Client: The target is a phage related protein from Anoxybacillus: MQIGEKQIGLKATPLALLYYKQAFNSDLIGDMMKMQSLADDPSTFDSVLLLQIAWAMAKAHEGVGKPFPDFTTWVAELDSFDFSDTTVMGAIMDEATDGFFRRSGRNGGNTK

The starting nanobody, numbered sequentially, is: EVQLVESGGGLVQPGGSLRLSCAASGFAFSLFRMSWVRQAPGKGLEWIGRIKAAGGATYNPSLESLVTISRDNSKNTLYLQMNSLRAEDTATYYCARNDIGSSDVYFGMDYWGQGTTVTVSS

In silico complex, binder last:
């Protein structure tokens, strides 16, 4: 996906959960659930949390043993991140939701 | 507080077209998947479809040829375009928010609008 002027691969796999825990000492799935409460009050919304989730998925996309910048460096390379660009925020949430919740018993939208 | 307000309902002739809107407020709309659901008089709820936060939609197969769901995240608005309307499309149409932690497309709707009524009659 595109974030700012960069094409960035995101992969919502168990590896992303590990990288998130290692970098932020927090649970990625738990933080996704917390985002619903934060999103219900726009004055408390935490855009950095969304970027942390994206970073973990981007590192997972590169794979084990590949060099990858730490979160601060990675964010600094996003030069023109536009917080009013709701497409990027939505795409991050869609990738995480599809990857981490895709086995919820009814996969695909053509279920009754 | 989360609010969803549908509009655009009314009387329409068979074969006609109509676009419904759902105005969202009180939450970060662009992070949530959204659904349209309808209820014909005296009938149960019928799921129409769901749209992902960034814009890809999935539909009830029985309605797929008649409807198009879209959204404009910059305006916090969800849309339902309906074409070739028939008398059986007479219903109250609801928009609903799918919650992030929900496991199922049909059952993961946590907030609902009050509905807008569409009547298809000659």
């Amino acid at each position: 996906m595109q974030i700012g002027e960069k094409q960035i691969g995101l992969k919502a796999t168990p590896l992303a959960l590990l990288y998130y825990k290692q970098a932020f000492n927090s649970d990625l799935i738990g933080d996704m659930m917390k985002m619903q409460s934060l999103a219900d009050d726009p004055s408390t919304f935490d855009s950095v949390l969304l970027l942390q989730i994206a970073w973990a998925m981007a590192k997972a996309h590169e794979g084990v043993g590949k060099p990858f910048p730490d979160f601060t460096t990675w964010v600094a390379e996003l030069d023109s991140f536009d917080f009013s660009d709701t497409t990027v925020m939505g795409a991050i949430m869609d990738e995480a939701t599809d990857g981490f919740f895709r086995r919820s018993g009814r996969n695909g939208g053509n279920t009754k | 507080e989360v609010q969803l307000v549908e509009s655009g309902g009314g009387l329409v002739q068979p074969g006609g077209s109509l676009r419904l809107s759902c105005a969202a407020s009180g939450f970060a709309f662009s992070l949530f998947r959204m659904s349209w659901v309808r209820q014909a008089p005296g009938k149960g709820l019928e799921w129409i479809g769901r749209i992902k936060a960034a814009g890809g939609a999935t539909y009830n197969p029985s309605l797929e040829s008649l409807v198009t769901i879209s959204r404009d995240n910059s305006k916090n608005t969800l849309y339902l375009q309906m074409n070739s309307l028939r008398a059986e499309d007479t219903a109250t149409y609801y928009c609903a928010r799918n919650d992030i932690g929900s496991s199922d497309v049909y059952f993961g709707m946590d907030y609902w609008g009050q509905g807008t009524t569409v009547t298809v009659s000659s």

Consultant: Every structure and outcome here is a computational prediction, not a laboratory measurement.

Client: What do S103Q and Y106K do in the first round?

Consultant: Predicted affinity is essentially unchanged, so the starting design remains the baseline. In CDR3, Ser103 only grazes target Ser104, whereas Gln103 rests against target Phe101 and Arg102, with no evident benefit. Neither tyrosine nor lysine at binder position 106 makes a lasting contact.

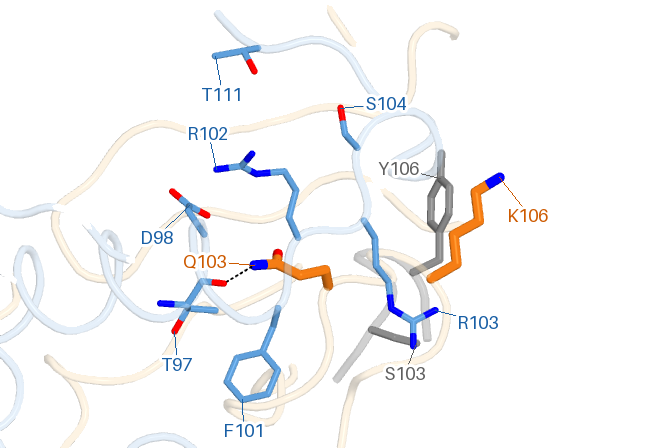
S103Q and Y106K with target Phe101 and Arg102, showing old side chains in gray, new ones in orange and target residues in blue. Here and below, any dashes link polar atoms that lie close in one sampled model; the text follows the consensus of the predictions, so the two can differ.

Client: How about I100Y with D104N?

Consultant: The pair is expected to reduce affinity sharply and is dropped. In CDR3, Ile100 packs against target Gln36 and Met93, its backbone hydrogen bonding to Gln36, while Asp104 just brushes target Arg106. The variant cannot be placed reliably, so crowding by tyrosine is only a guess.

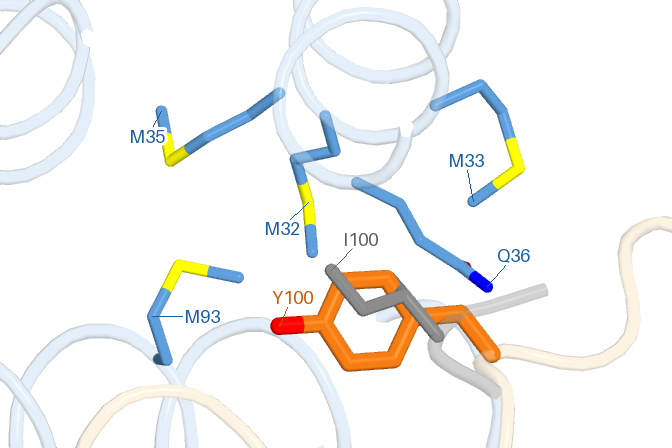
I100Y beside target Met35, Gln36 and Met93.

Client: And S30R, in CDR1?

Consultant: This design is predicted to bind more weakly, so serine stays. Ser30 sits against target Thr86, whereas arginine only skims target Phe45, Thr86, Met89 and Gly90. A charged side chain probably suits this largely nonpolar patch poorly.

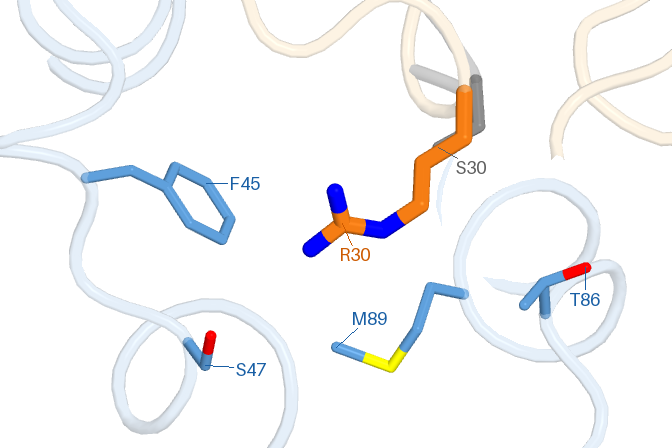
S30R near target Phe45, Thr86 and Met89.

Client: What comes of L31W and K52L?

Consultant: They are expected to reduce affinity, and neither is kept. CDR1's Leu31 nestles against target Phe45, Met89 and Met93; tryptophan trades Met89 for Met35, Ala39 and Leu50. In CDR2, replacing Lys52 removes a salt bridge to target Asp98 and most contact with Asp94. Either added bulk or lost charge could be responsible.

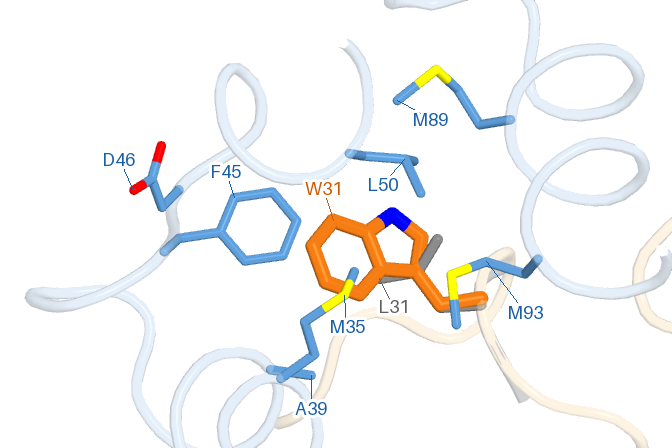
L31W among target Met35, Phe45, Leu50 and Met93.

Client: What about D99S with F107S?

Consultant: Together they are expected to enhance affinity, and both enter the baseline. Their contacts don't explain why: with either residue, CDR3 position 99 only grazes target Gln36, and position 107 has no consistent partner.

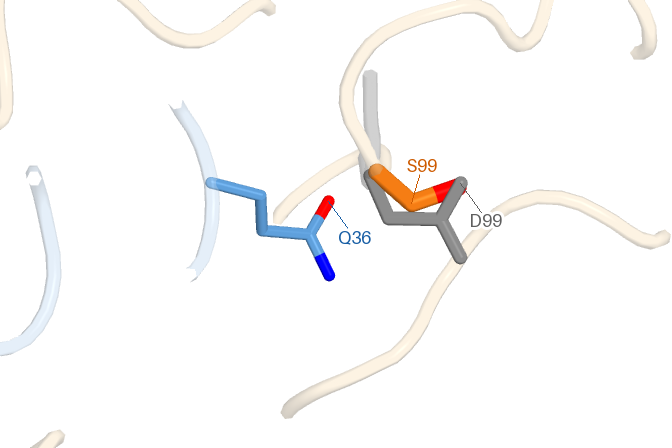
D99S beside target Gln36.

Client: How do A54Y and G101I fare?

Consultant: Weaker binding is predicted, so both are discarded. CDR2's Ala54 touches target Ala91 and makes a backbone hydrogen bond to target Asp94; tyrosine keeps both and adds Thr87. In CDR3, isoleucine packs against target Met33 and Phe101, which glycine hardly reaches. More contact evidently need not help, though this round cannot separate the edits.

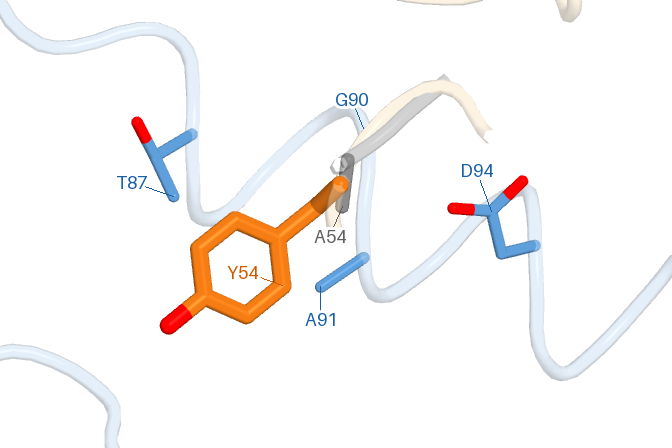
A54Y near target Thr87, Ala91 and Asp94.

Client: And A54L alone?

Consultant: It is expected to reduce affinity, so alanine stays. Leucine preserves alanine's contacts and adds target Thr87 and Gly90. Together with the tyrosine result, this suggests that position 54 lies too close to the target helix to accommodate bulk comfortably.

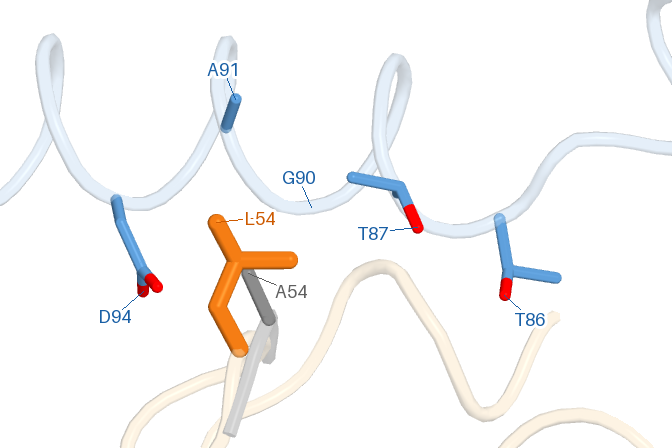
A54L beside target Thr87, Gly90 and Ala91.

Client: What happens with S30Y and L31Y?

Consultant: The nanobody is predicted to bind more weakly, and the baseline stands. Tyr30 adds target Phe45 and Met89 to serine's contact with Thr86. Tyr31 exchanges target Met89 for Met35 and Leu50, while binder Asp110 loses its hydrogen bond to target Gln36. Two adjacent rings may shift how the binder sits.

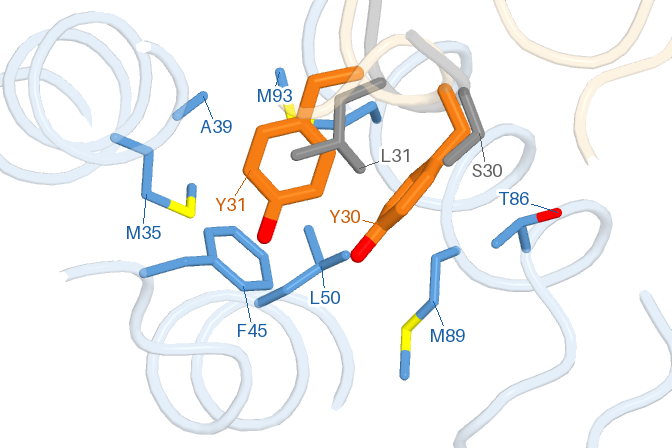
S30Y and L31Y with target Phe45, Thr86 and Met93.

Client: What does G101L do?

Consultant: Tighter binding is predicted, and it joins the baseline. Where glycine offers almost no contact, leucine packs against target Met32, Met33, Gln36 and Phe101, plausibly covering a mostly hydrophobic patch. Binder Ser99 also replaces Asp110 as a hydrogen bond partner for target Gln36, and framework Asn73 bonds to target Thr86.

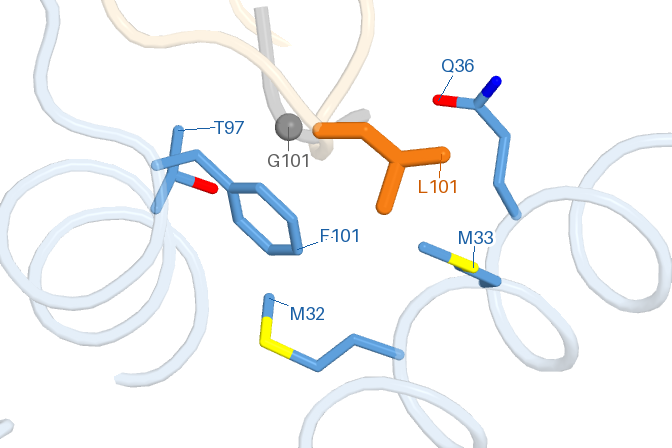
G101L among target Met32, Met33, Gln36 and Phe101.

Client: How about S30F?

Consultant: Expected affinity stays about level, so the edit is left out. Phenylalanine keeps serine's contact with target Thr86 and reaches Phe45 and Met89. Binder Asn73 loses its hydrogen bond to target Thr86, however, which may offset the extra packing.

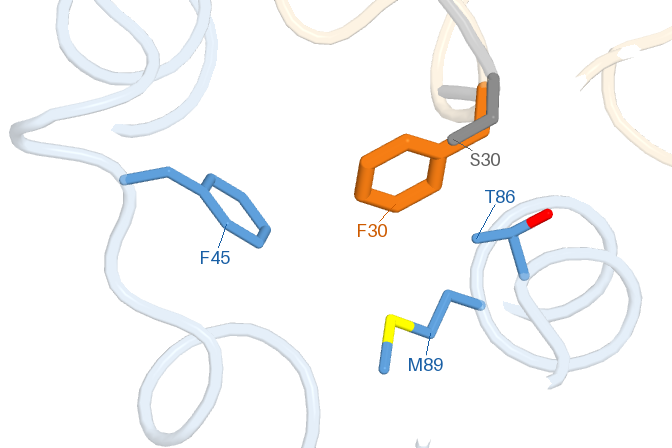
S30F beside target Phe45, Thr86 and Met89.

Client: And R97G with L101F?

Consultant: That design is predicted to bind far more weakly and is set aside. It removes binder Arg97's salt bridge to target Asp40 and replaces the well-packed Leu101 with a rigid ring. Either could matter, and there is no dependable model of the complex to distinguish them.

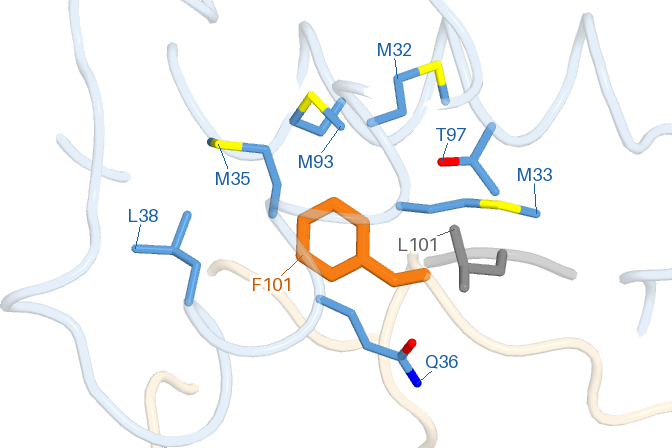
L101F near target Met32, Met33 and Gln36.

Client: What do S102L and S103Q bring?

Consultant: They are expected to reduce affinity, so both serines stay. Binder Ser102 lightly touches target Thr97 and Phe101, while leucine finds no stable partner. In this baseline, Ser103 hydrogen bonds to target Phe101's backbone through both its backbone and side chain. Gln103 gives up those bonds to lean on target Thr97, possibly a poor exchange.

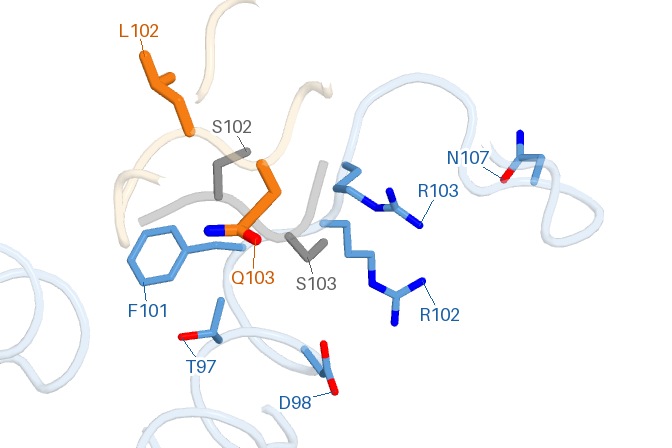
S102L and S103Q with target Thr97 and Phe101.

Client: What about S103A and S107F?

Consultant: No appreciable change in affinity is predicted, and the baseline holds. Ala103 loses serine's hydroxyl but keeps the backbone bond to target Phe101 and touches Thr97, suggesting the hydroxyl is dispensable. Binder position 107, restored to phenylalanine, still has no regular contact.

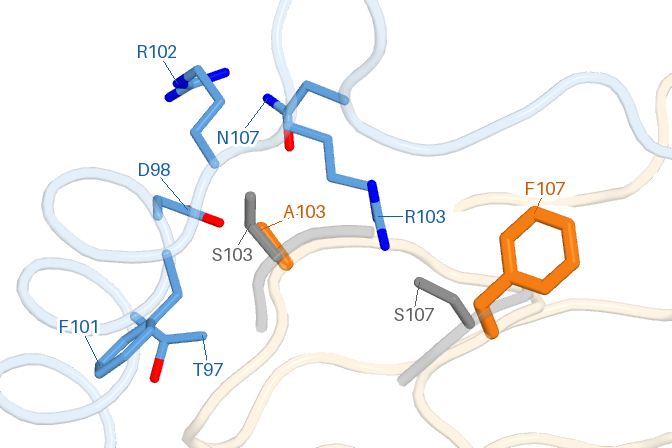
S103A and S107F with target Thr97 and Phe101.

Client: How does A28V with S30F turn out?

Consultant: The design is predicted to bind more tightly and becomes the baseline. In CDR1, Val28 retains alanine's packing and backbone hydrogen bond with target Ala39, and adds the nonpolar Pro42 and Phe45. Phe30 lies against target Thr86 and Met89. Since S30F alone makes little difference, valine probably supplies the gain, perhaps in concert with the ring.

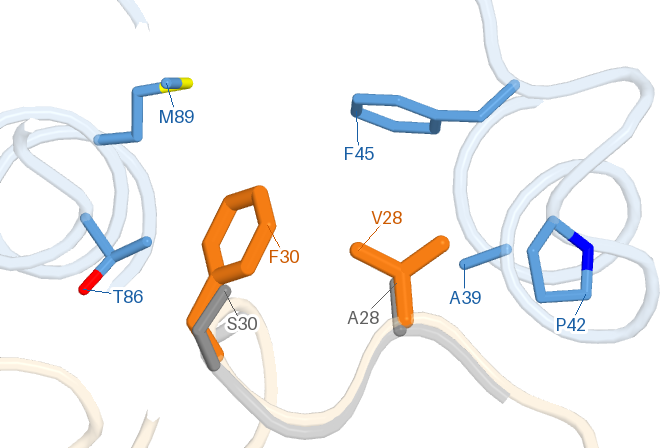
A28V and S30F beside target Ala39, Pro42, Phe45 and Thr86.

Client: And L31F with S102V?

Consultant: These edits are expected to reduce affinity greatly and are rejected. Phe31 keeps leucine's contacts with target Phe45 and Met93 and adds Met35, Gln36 and Ala39. Val102 loses serine's light contacts, and binder Val2, Arg33 and Asn73 also lose interactions. The ring may displace its neighbors, though its effect is not isolated.

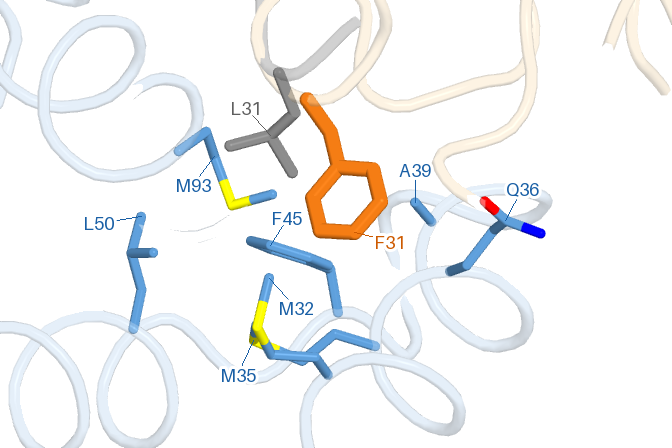
L31F among target Met35, Ala39, Phe45 and Met93.

Client: What does Y59F do?

Consultant: Predicted binding is much the same, so tyrosine stays. CDR2's Tyr59 scarcely meets target Gly109, while phenylalanine makes backbone hydrogen bonds with target Gly109 and Asn110 and touches Lys112. This end of the target may be too flexible for those contacts to count.

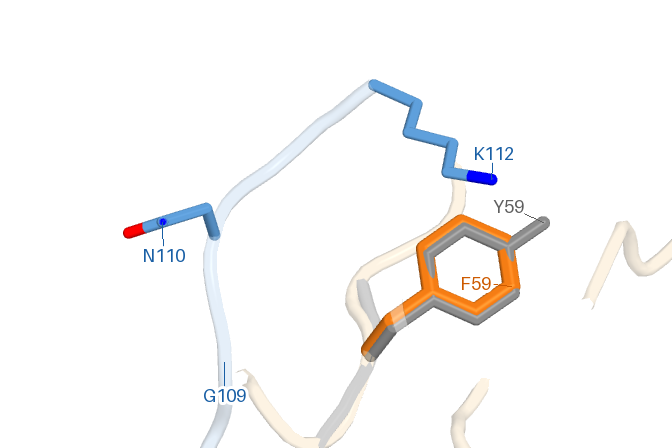
Y59F near target Gly109, Asn110 and Lys112.

Client: Which design is best overall?

Consultant: The one carrying A28V, S30F, D99S, G101L and F107S, which is predicted to bind far more tightly than the start: EVQLVESGGGLVQPGGSLRLSCAASGFVFFLFRMSWVRQAPGKGLEWIGRIKAAGGATYNPSLESLVTISRDNSKNTLYLQMNSLRAEDTATYYCARNSILSSDVYSGMDYWGQGTTVTVSS

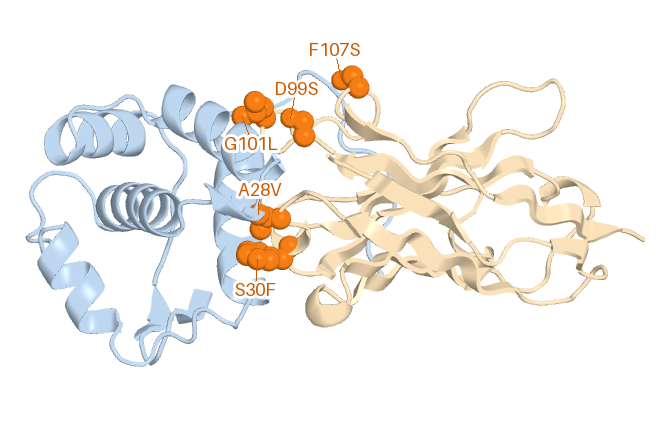
The final complex, with the target pale blue, the binder pale orange and the changed side chains as orange spheres.

Client: So what does this target want from a binder?

Consultant: The predictions favor aliphatic side chains on its hydrophobic patches: binder Val28 against target Pro42 and Phe45, Leu31 and Ile100 against target Met93, and Leu101 against target Met32, Met33 and Phe101. The favored designs also keep positive charges opposite its aspartates, with binder Arg33 and Lys52 at target Asp94 and Asp98, and Arg97 at target Asp40. Small residues appear to suit binder positions 54 and 103, where the backbone makes hydrogen bonds, and serines at 99 and 107 are favored as a pair.

They disfavor arginine at binder position 30 and bulk at 54. Aromatic rings at 31, 100 and 101 also look risky, although each appears only alongside another edit. On this surface, predicted affinity seems to depend more on a side chain's fit than on its reach.